Researcher: The target is a DUF7848 domain-containing protein from Streptomyces: MTRSVMRFVPYKTAQDVTAAPTYEAVCVSGDVEDCGEESGQWLTPHPVEVWMRAHRADTGHGRFRRAFVDYAEVGRAE

The starting binder is a nanobody: QVQLVESGGGLVQAGGTLKLSCAASGSISDIDFMAWYRQAPGKQRELVASIDSDGNAYYADSVKGRFTISKDNAENTLYLRMNSLKPEDTAVYYCKAFLVRSGKYYFYWGQGTQVTVSS

Co-folded model of the target and the binder:
């Protein structure tokens, strides 16, 4: 029985530019419970930023949890 | 108040083409962002494509290269042209508008139009 020693293959992680990231925010301001209002999901950050500013202007709420989701590929270096 | 009404859905064979329309009751040139979402049975509603007031278009990965979002300000209508349709594109398609005016914000949704893609 012959065993070979596996070499570690160098890997690199890169953003998968073929899959568009998604953006959203939820208002977490509130005295007793979080407000809970959401921007909804978007393909760029701009509508989320517009929403957060508009929500603050409408409600006075200024604290948001943001989510950015992207995709990565792990491929062999070279 | 903006009302959105989708049309153009239907039954189509895989590989086919459909063009969805979303007619607005008012001017869409004042709307900051518009989008198409879809929801398949038993799944969460997902973003398909969006367009900003400058006409820049953005697409979910699953539809990029096959779908085209556009708008016609003169007709107050948002479009989604869907090419190379697949059974996994089967869903109710919803039009969404996001408007900011006078320190307030508004989200408007249509009632949806069914798209069914058969193999």

Where do they meet?

Modeller: On a target helix carrying His46, Pro47, Val50, Trp51, Ala54, His55 and Asp58, and on nearby loop residues, including Gln41 to Thr44. Nanobody numbering is sequential along the chain. The structures and binding effects here may be plausible, but all are computed, not measured.

Researcher: What does Tyr59Asn do, in the nanobody's CDR2?

Modeller: The modelled interaction gets stronger. Tyr59 only grazes target Ala20 and Leu43, whereas Asn59 forms a backbone-to-backbone hydrogen bond with Ala20. Framework residues Leu47 and Asp61 also gain contact with target Gln41 and Tyr71, respectively. The smaller side chain perhaps lets the backbones settle closer. This mutant becomes the incumbent, the best design so far and the base for further changes.

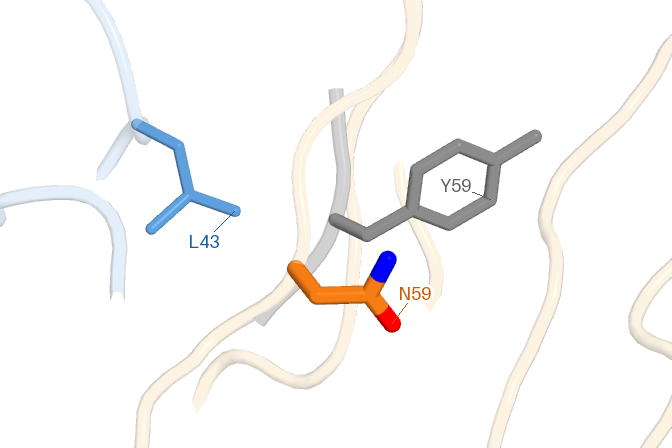
Tyr59Asn near target Leu43, with the old side chain gray, the new one orange and the target blue. These views use one predicted model apiece and draw its polar contacts as dashes; only those that persist from model to model count as bonds in the text.

Researcher: And Tyr105Leu, in CDR3?

Modeller: A large predicted loss. Tyr105 lies against target Trp51, Ala54 and His55 and hydrogen-bonds to His55; with leucine, no reliable placement emerges. The broad ring, its hydroxyl or both probably matter.

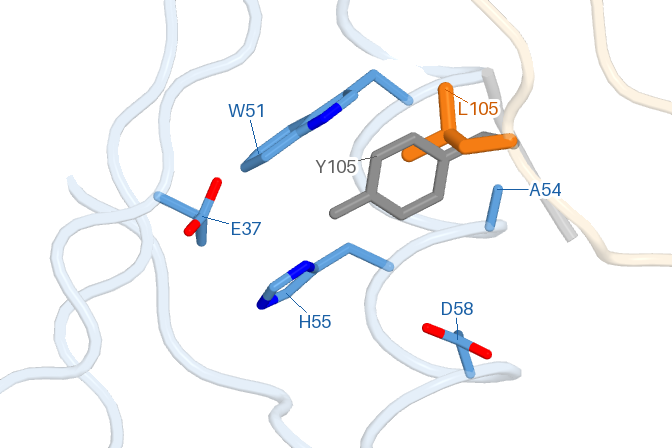
Tyr105Leu beside target Trp51, Ala54 and His55.

Researcher: What about Phe33Ile, Phe98Leu and Gly103Tyr together?

Modeller: They come out far behind in the prediction, with the binding geometry uncertain. Phe33 in CDR1 and Phe98 in CDR3 both cover target Trp42, Pro47 and Val50, while Gly103 skims the helix end. Losing two rings could hollow out the interface, but no single change can be blamed.

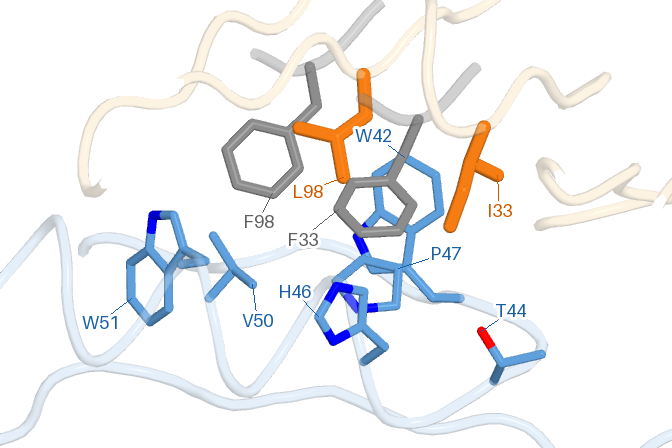
Phe33Ile and Phe98Leu near target Trp42, Pro47 and Val50.

Researcher: Met34Leu, Asn59Val and Lys104Tyr?

Modeller: Predicted binding is sharply reduced, and no dependable complex appears. Met34 hardly reaches target Trp42, and Asn59 bonds through its backbone. Tyrosine cannot reproduce Lys104's salt bridge to target Asp58, which is one possible cause.

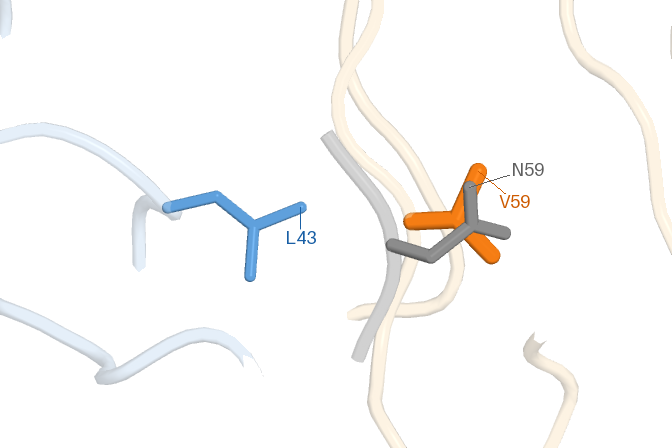
Asn59Val near target Leu43.

Researcher: How does Leu99Arg fare?

Modeller: Predicted binding is essentially unchanged, so the incumbent stays. Neither residue holds a steady target contact, which may be why this CDR3 position tolerates a charge. Neighbouring Val100 shifts from target Ala54 to Val50.

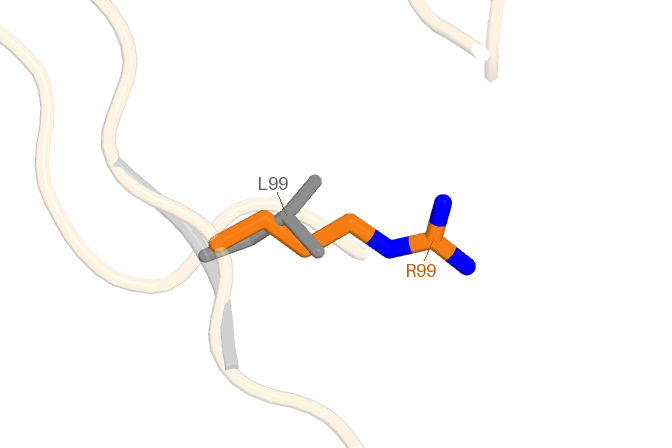
Leu99Arg, with no target residue close enough to draw.

Researcher: Suppose we combine Phe33Tyr, Phe98Leu and Val100Trp.

Modeller: The modelled interaction gets much weaker, leaving no trustworthy pose. Tryptophan might crowd the helix where Val100 meets target Ala54, and leucine lacks the ring that Phe98 sets against target Trp42 and Trp51. The added hydroxyl at 33 cannot be judged separately.

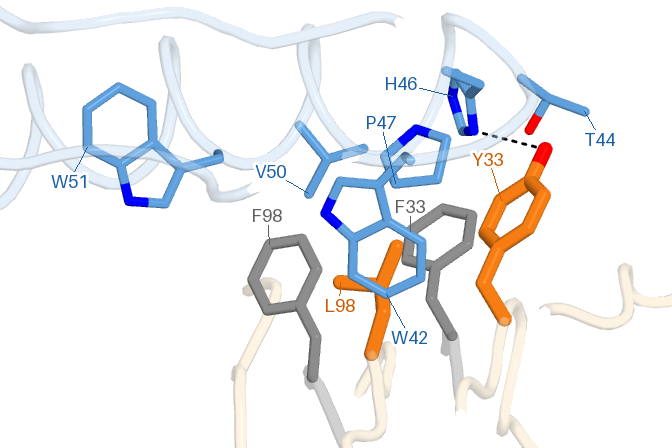
Phe33Tyr and Phe98Leu near target Trp42, His46 and Trp51.

Researcher: And Phe33Met, Met34Arg and Ala35Glu, all in CDR1?

Modeller: That set is predicted to impair binding severely, and its placement is unresolved. Phe33 and Ala35 both rest on target Trp42. Glutamate could bury a charge against that ring, while arginine at the normally inward-facing position 34 might disturb the fold.

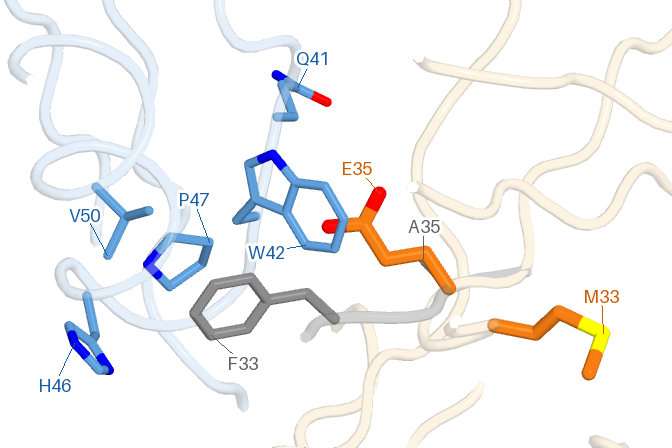
Phe33Met and Ala35Glu near target Trp42, with the mutant laid onto the earlier pose.

Researcher: What happens with Asn59Ile, Tyr105Glu and Phe107Ser?

Modeller: A heavy predicted loss, without a credible docking position. Tyr105 and Phe107 both touch target Trp51, and small or charged replacements probably leave it poorly covered. Any effect on position 59's backbone bond is unknown.

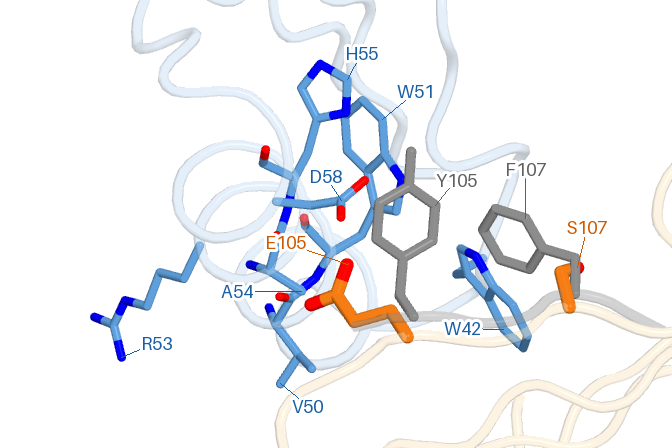
Tyr105Glu and Phe107Ser near target Trp51 and His55, overlaid on the earlier pose.

Researcher: Ala35Glu with Gly103Lys and Tyr105Asp?

Modeller: This mutant also falls far behind in the prediction and finds no clear pose. Lysine near target Asp58 looks reasonable, but acids replace residues that contact target Trp42 and Trp51, plausibly a poor match for those aromatic surfaces.

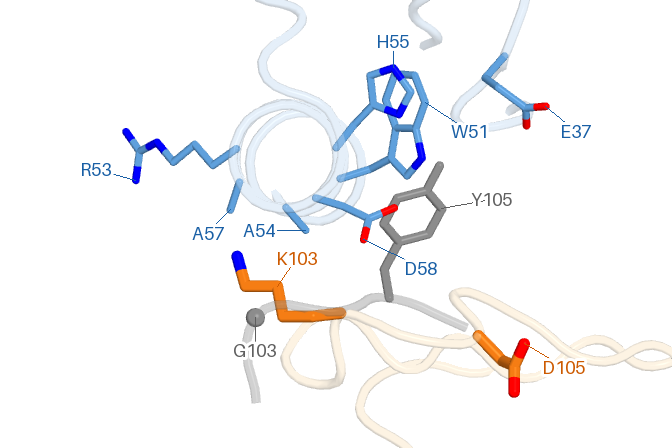
Tyr105Asp and Gly103Lys near target Trp51, His55 and Asp58, overlaid on the earlier pose.

Researcher: What of Phe107Tyr alone?

Modeller: Predicted binding is greatly reduced. Phe107 sits against target Ser39 and Trp51; with tyrosine, the arrangement becomes uncertain. The only addition is a hydroxyl, so I infer that it lacks room or a bonding partner.

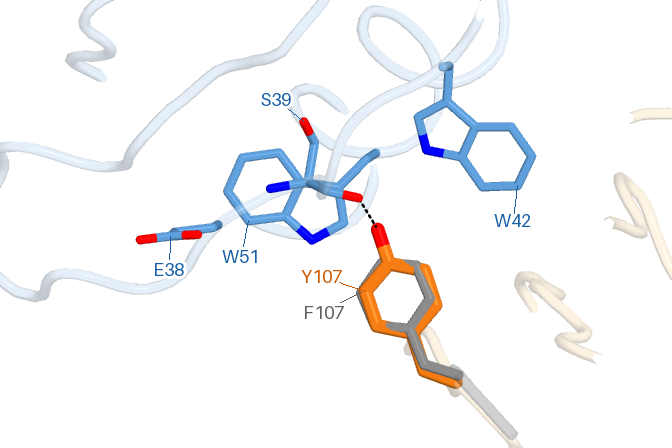
Phe107Tyr beside target Ser39 and Trp51.

Researcher: And Ser50Val, in CDR2?

Modeller: The modelled interaction gets far weaker. Valine keeps serine's contact with target Trp42 and adds Leu43, while binder Asp61 loses target Tyr71. Those contacts don't explain so large a drop, though a small polar side chain may fit better here.

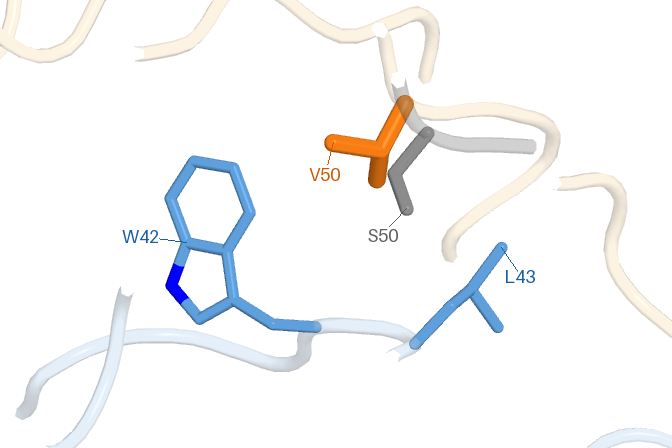
Ser50Val beside target Trp42 and Leu43.

Researcher: How about Phe33Ser, Asn59Asp and Gly103Leu?

Modeller: A predicted gain, making this the new incumbent. Ser33 retains target Trp42 and Pro47 but gives up His46 and Val50. Asp59 loses the backbone bond to target Ala20, and Leu103 settles against target Ala57. Elsewhere, binder Asp32 gains a hydrogen bond to target His46, and Ser50 gains packing and a hydrogen bond to the backbone of target Leu43, while Val100 leaves target Ala54. Removing the ring may let these polar groups approach, but the three changes share the credit.

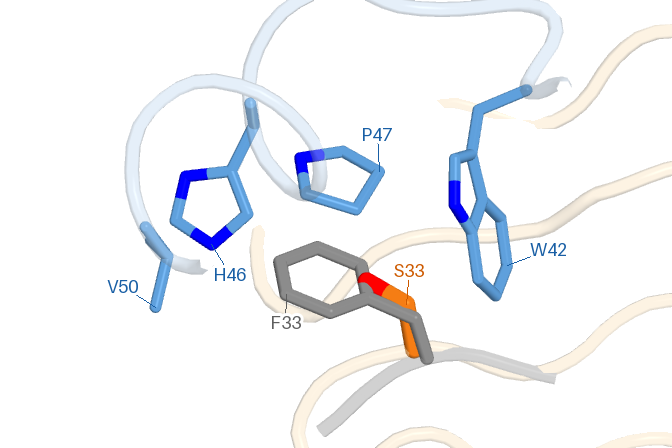
Phe33Ser near target Trp42, His46, Pro47 and Val50.

Researcher: From there, what does Asp52Lys do?

Modeller: It is predicted to impair binding badly. Asp52, in CDR2, hydrogen-bonds to target Thr44 and lies against His46; the lysine mutant has no convincing pose. A long, positive side chain presumably cannot replace that short hydrogen-bond acceptor.

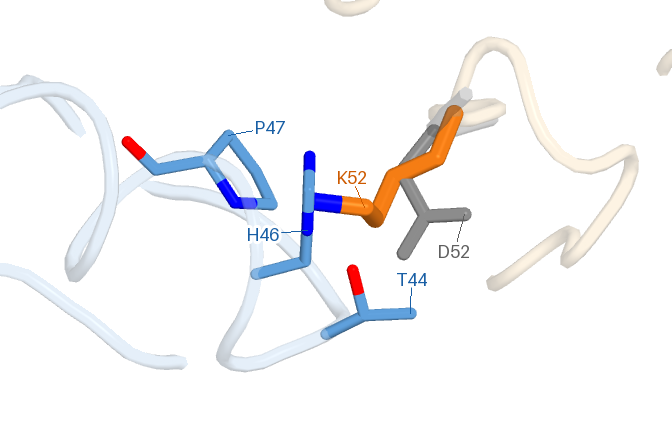
Asp52Lys near target Thr44 and His46, overlaid on the earlier pose.

Researcher: Ala35Ile, Asp52Tyr and Phe98Arg?

Modeller: Another large predicted loss, with the complex ill-defined. The mutant adds bulk beside target Trp42, removes the carboxylate by target Thr44 and puts a charge in Phe98's hydrophobic patch. Any of these could be responsible.

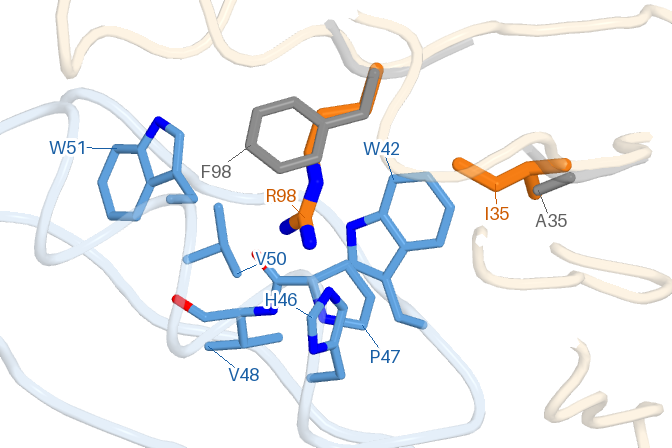
Phe98Arg and Ala35Ile near target Trp42, Val50 and Trp51, overlaid on the earlier pose.

Researcher: What about Ser33Ile, Phe98Leu and Tyr105Phe?

Modeller: They come out well behind in the prediction, by a wide margin and without a settled pose. Isoleucine adds bulk by target Pro47, leucine removes the ring by target Trp42, and phenylalanine lacks the hydroxyl for bonding to target His55. Their effects cannot be separated.

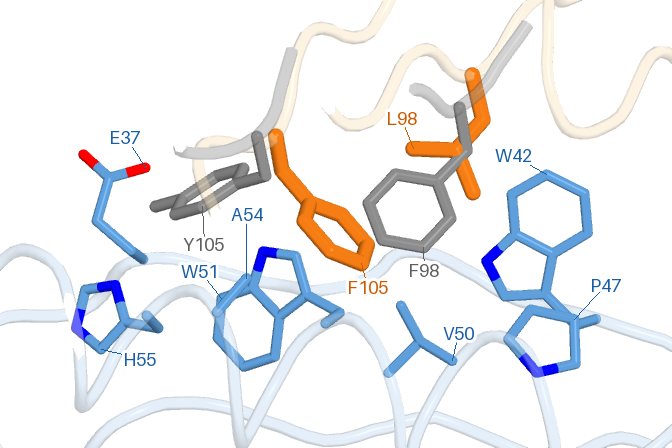
Tyr105Phe and Phe98Leu near target Trp42, Trp51 and His55.

Researcher: And Ser33Gly, Ala35Lys and Tyr105Phe?

Modeller: Predicted binding drops steeply, and the placement is again doubtful. Glycine removes a side chain touching target Trp42 and Pro47, and lysine may crowd Trp42. With these alongside, the missing hydroxyl at 105 remains only a suspect.

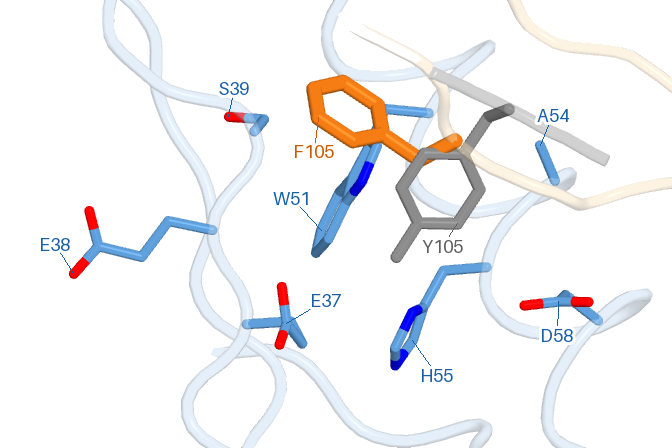
Tyr105Phe near target Trp51 and His55, overlaid on the earlier pose.

Researcher: What does Leu103Ser do?

Modeller: Predicted binding stays about the same, and the incumbent stands. Serine touches target Ala57 just as leucine does, suggesting that leucine's hydrophobic bulk contributed little to the earlier gain.

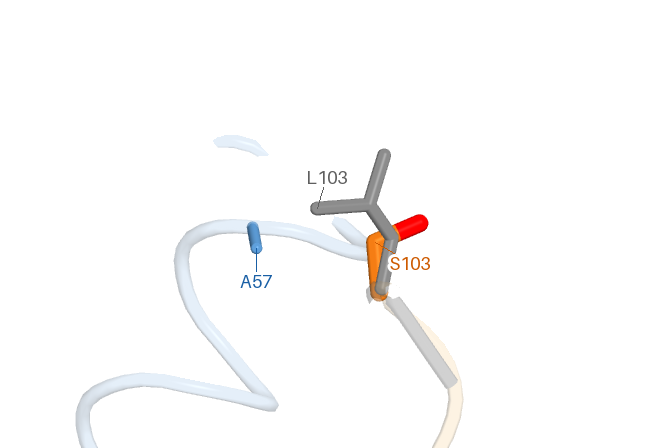
Leu103Ser beside target Ala57.

Researcher: Which design is best overall?

Modeller: The one carrying Phe33Ser, Tyr59Asp (by way of asparagine) and Gly103Leu. It comes out far ahead of the start in the prediction, with a confidently modelled interface: QVQLVESGGGLVQAGGTLKLSCAASGSISDIDSMAWYRQAPGKQRELVASIDSDGNAYDADSVKGRFTISKDNAENTLYLRMNSLKPEDTAVYYCKAFLVRSLKYYFYWGQGTQVTVSS

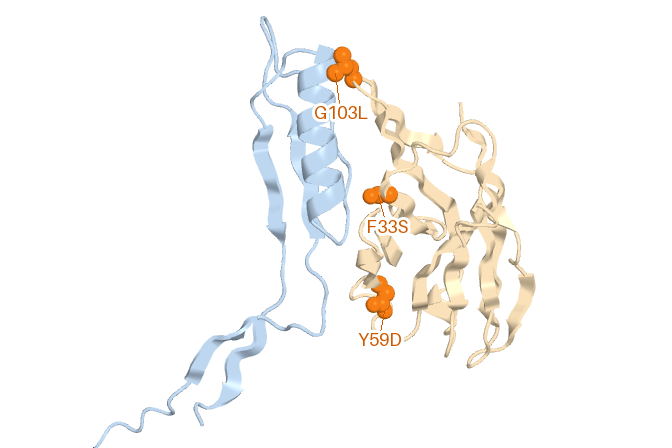
The final complex, with the target pale blue, the binder pale orange and side chains that differ from the start as orange spheres.

Researcher: So what does this target want from a binder?

Modeller: The predictions favor aromatic cover over its Trp42, Trp51 and adjoining helix, supplied by binder Phe98, Tyr105 and Phe107. Single changes support keeping Tyr105 and Phe107; the evidence for Phe98 comes only from combinations.

Beside target Leu43, Thr44 and His46, they favor short polar side chains: binder Ser50 and Asp52, with Asp32 and Ser53 also hydrogen-bonding to His46. Ser33 and Asp59 do well together, though neither is tested alone. Binder Tyr37 bonds to the backbone of target Gln41, and Lys104 pairs with target Asp58. Positions 99 and 103 each tolerate a quite different side chain.

Avoid leucine at 105, a hydroxyl on Phe107, valine at 50 and lysine at 52. More tentatively, avoid bulk or charge at 35, where alanine fits against the target's Trp42.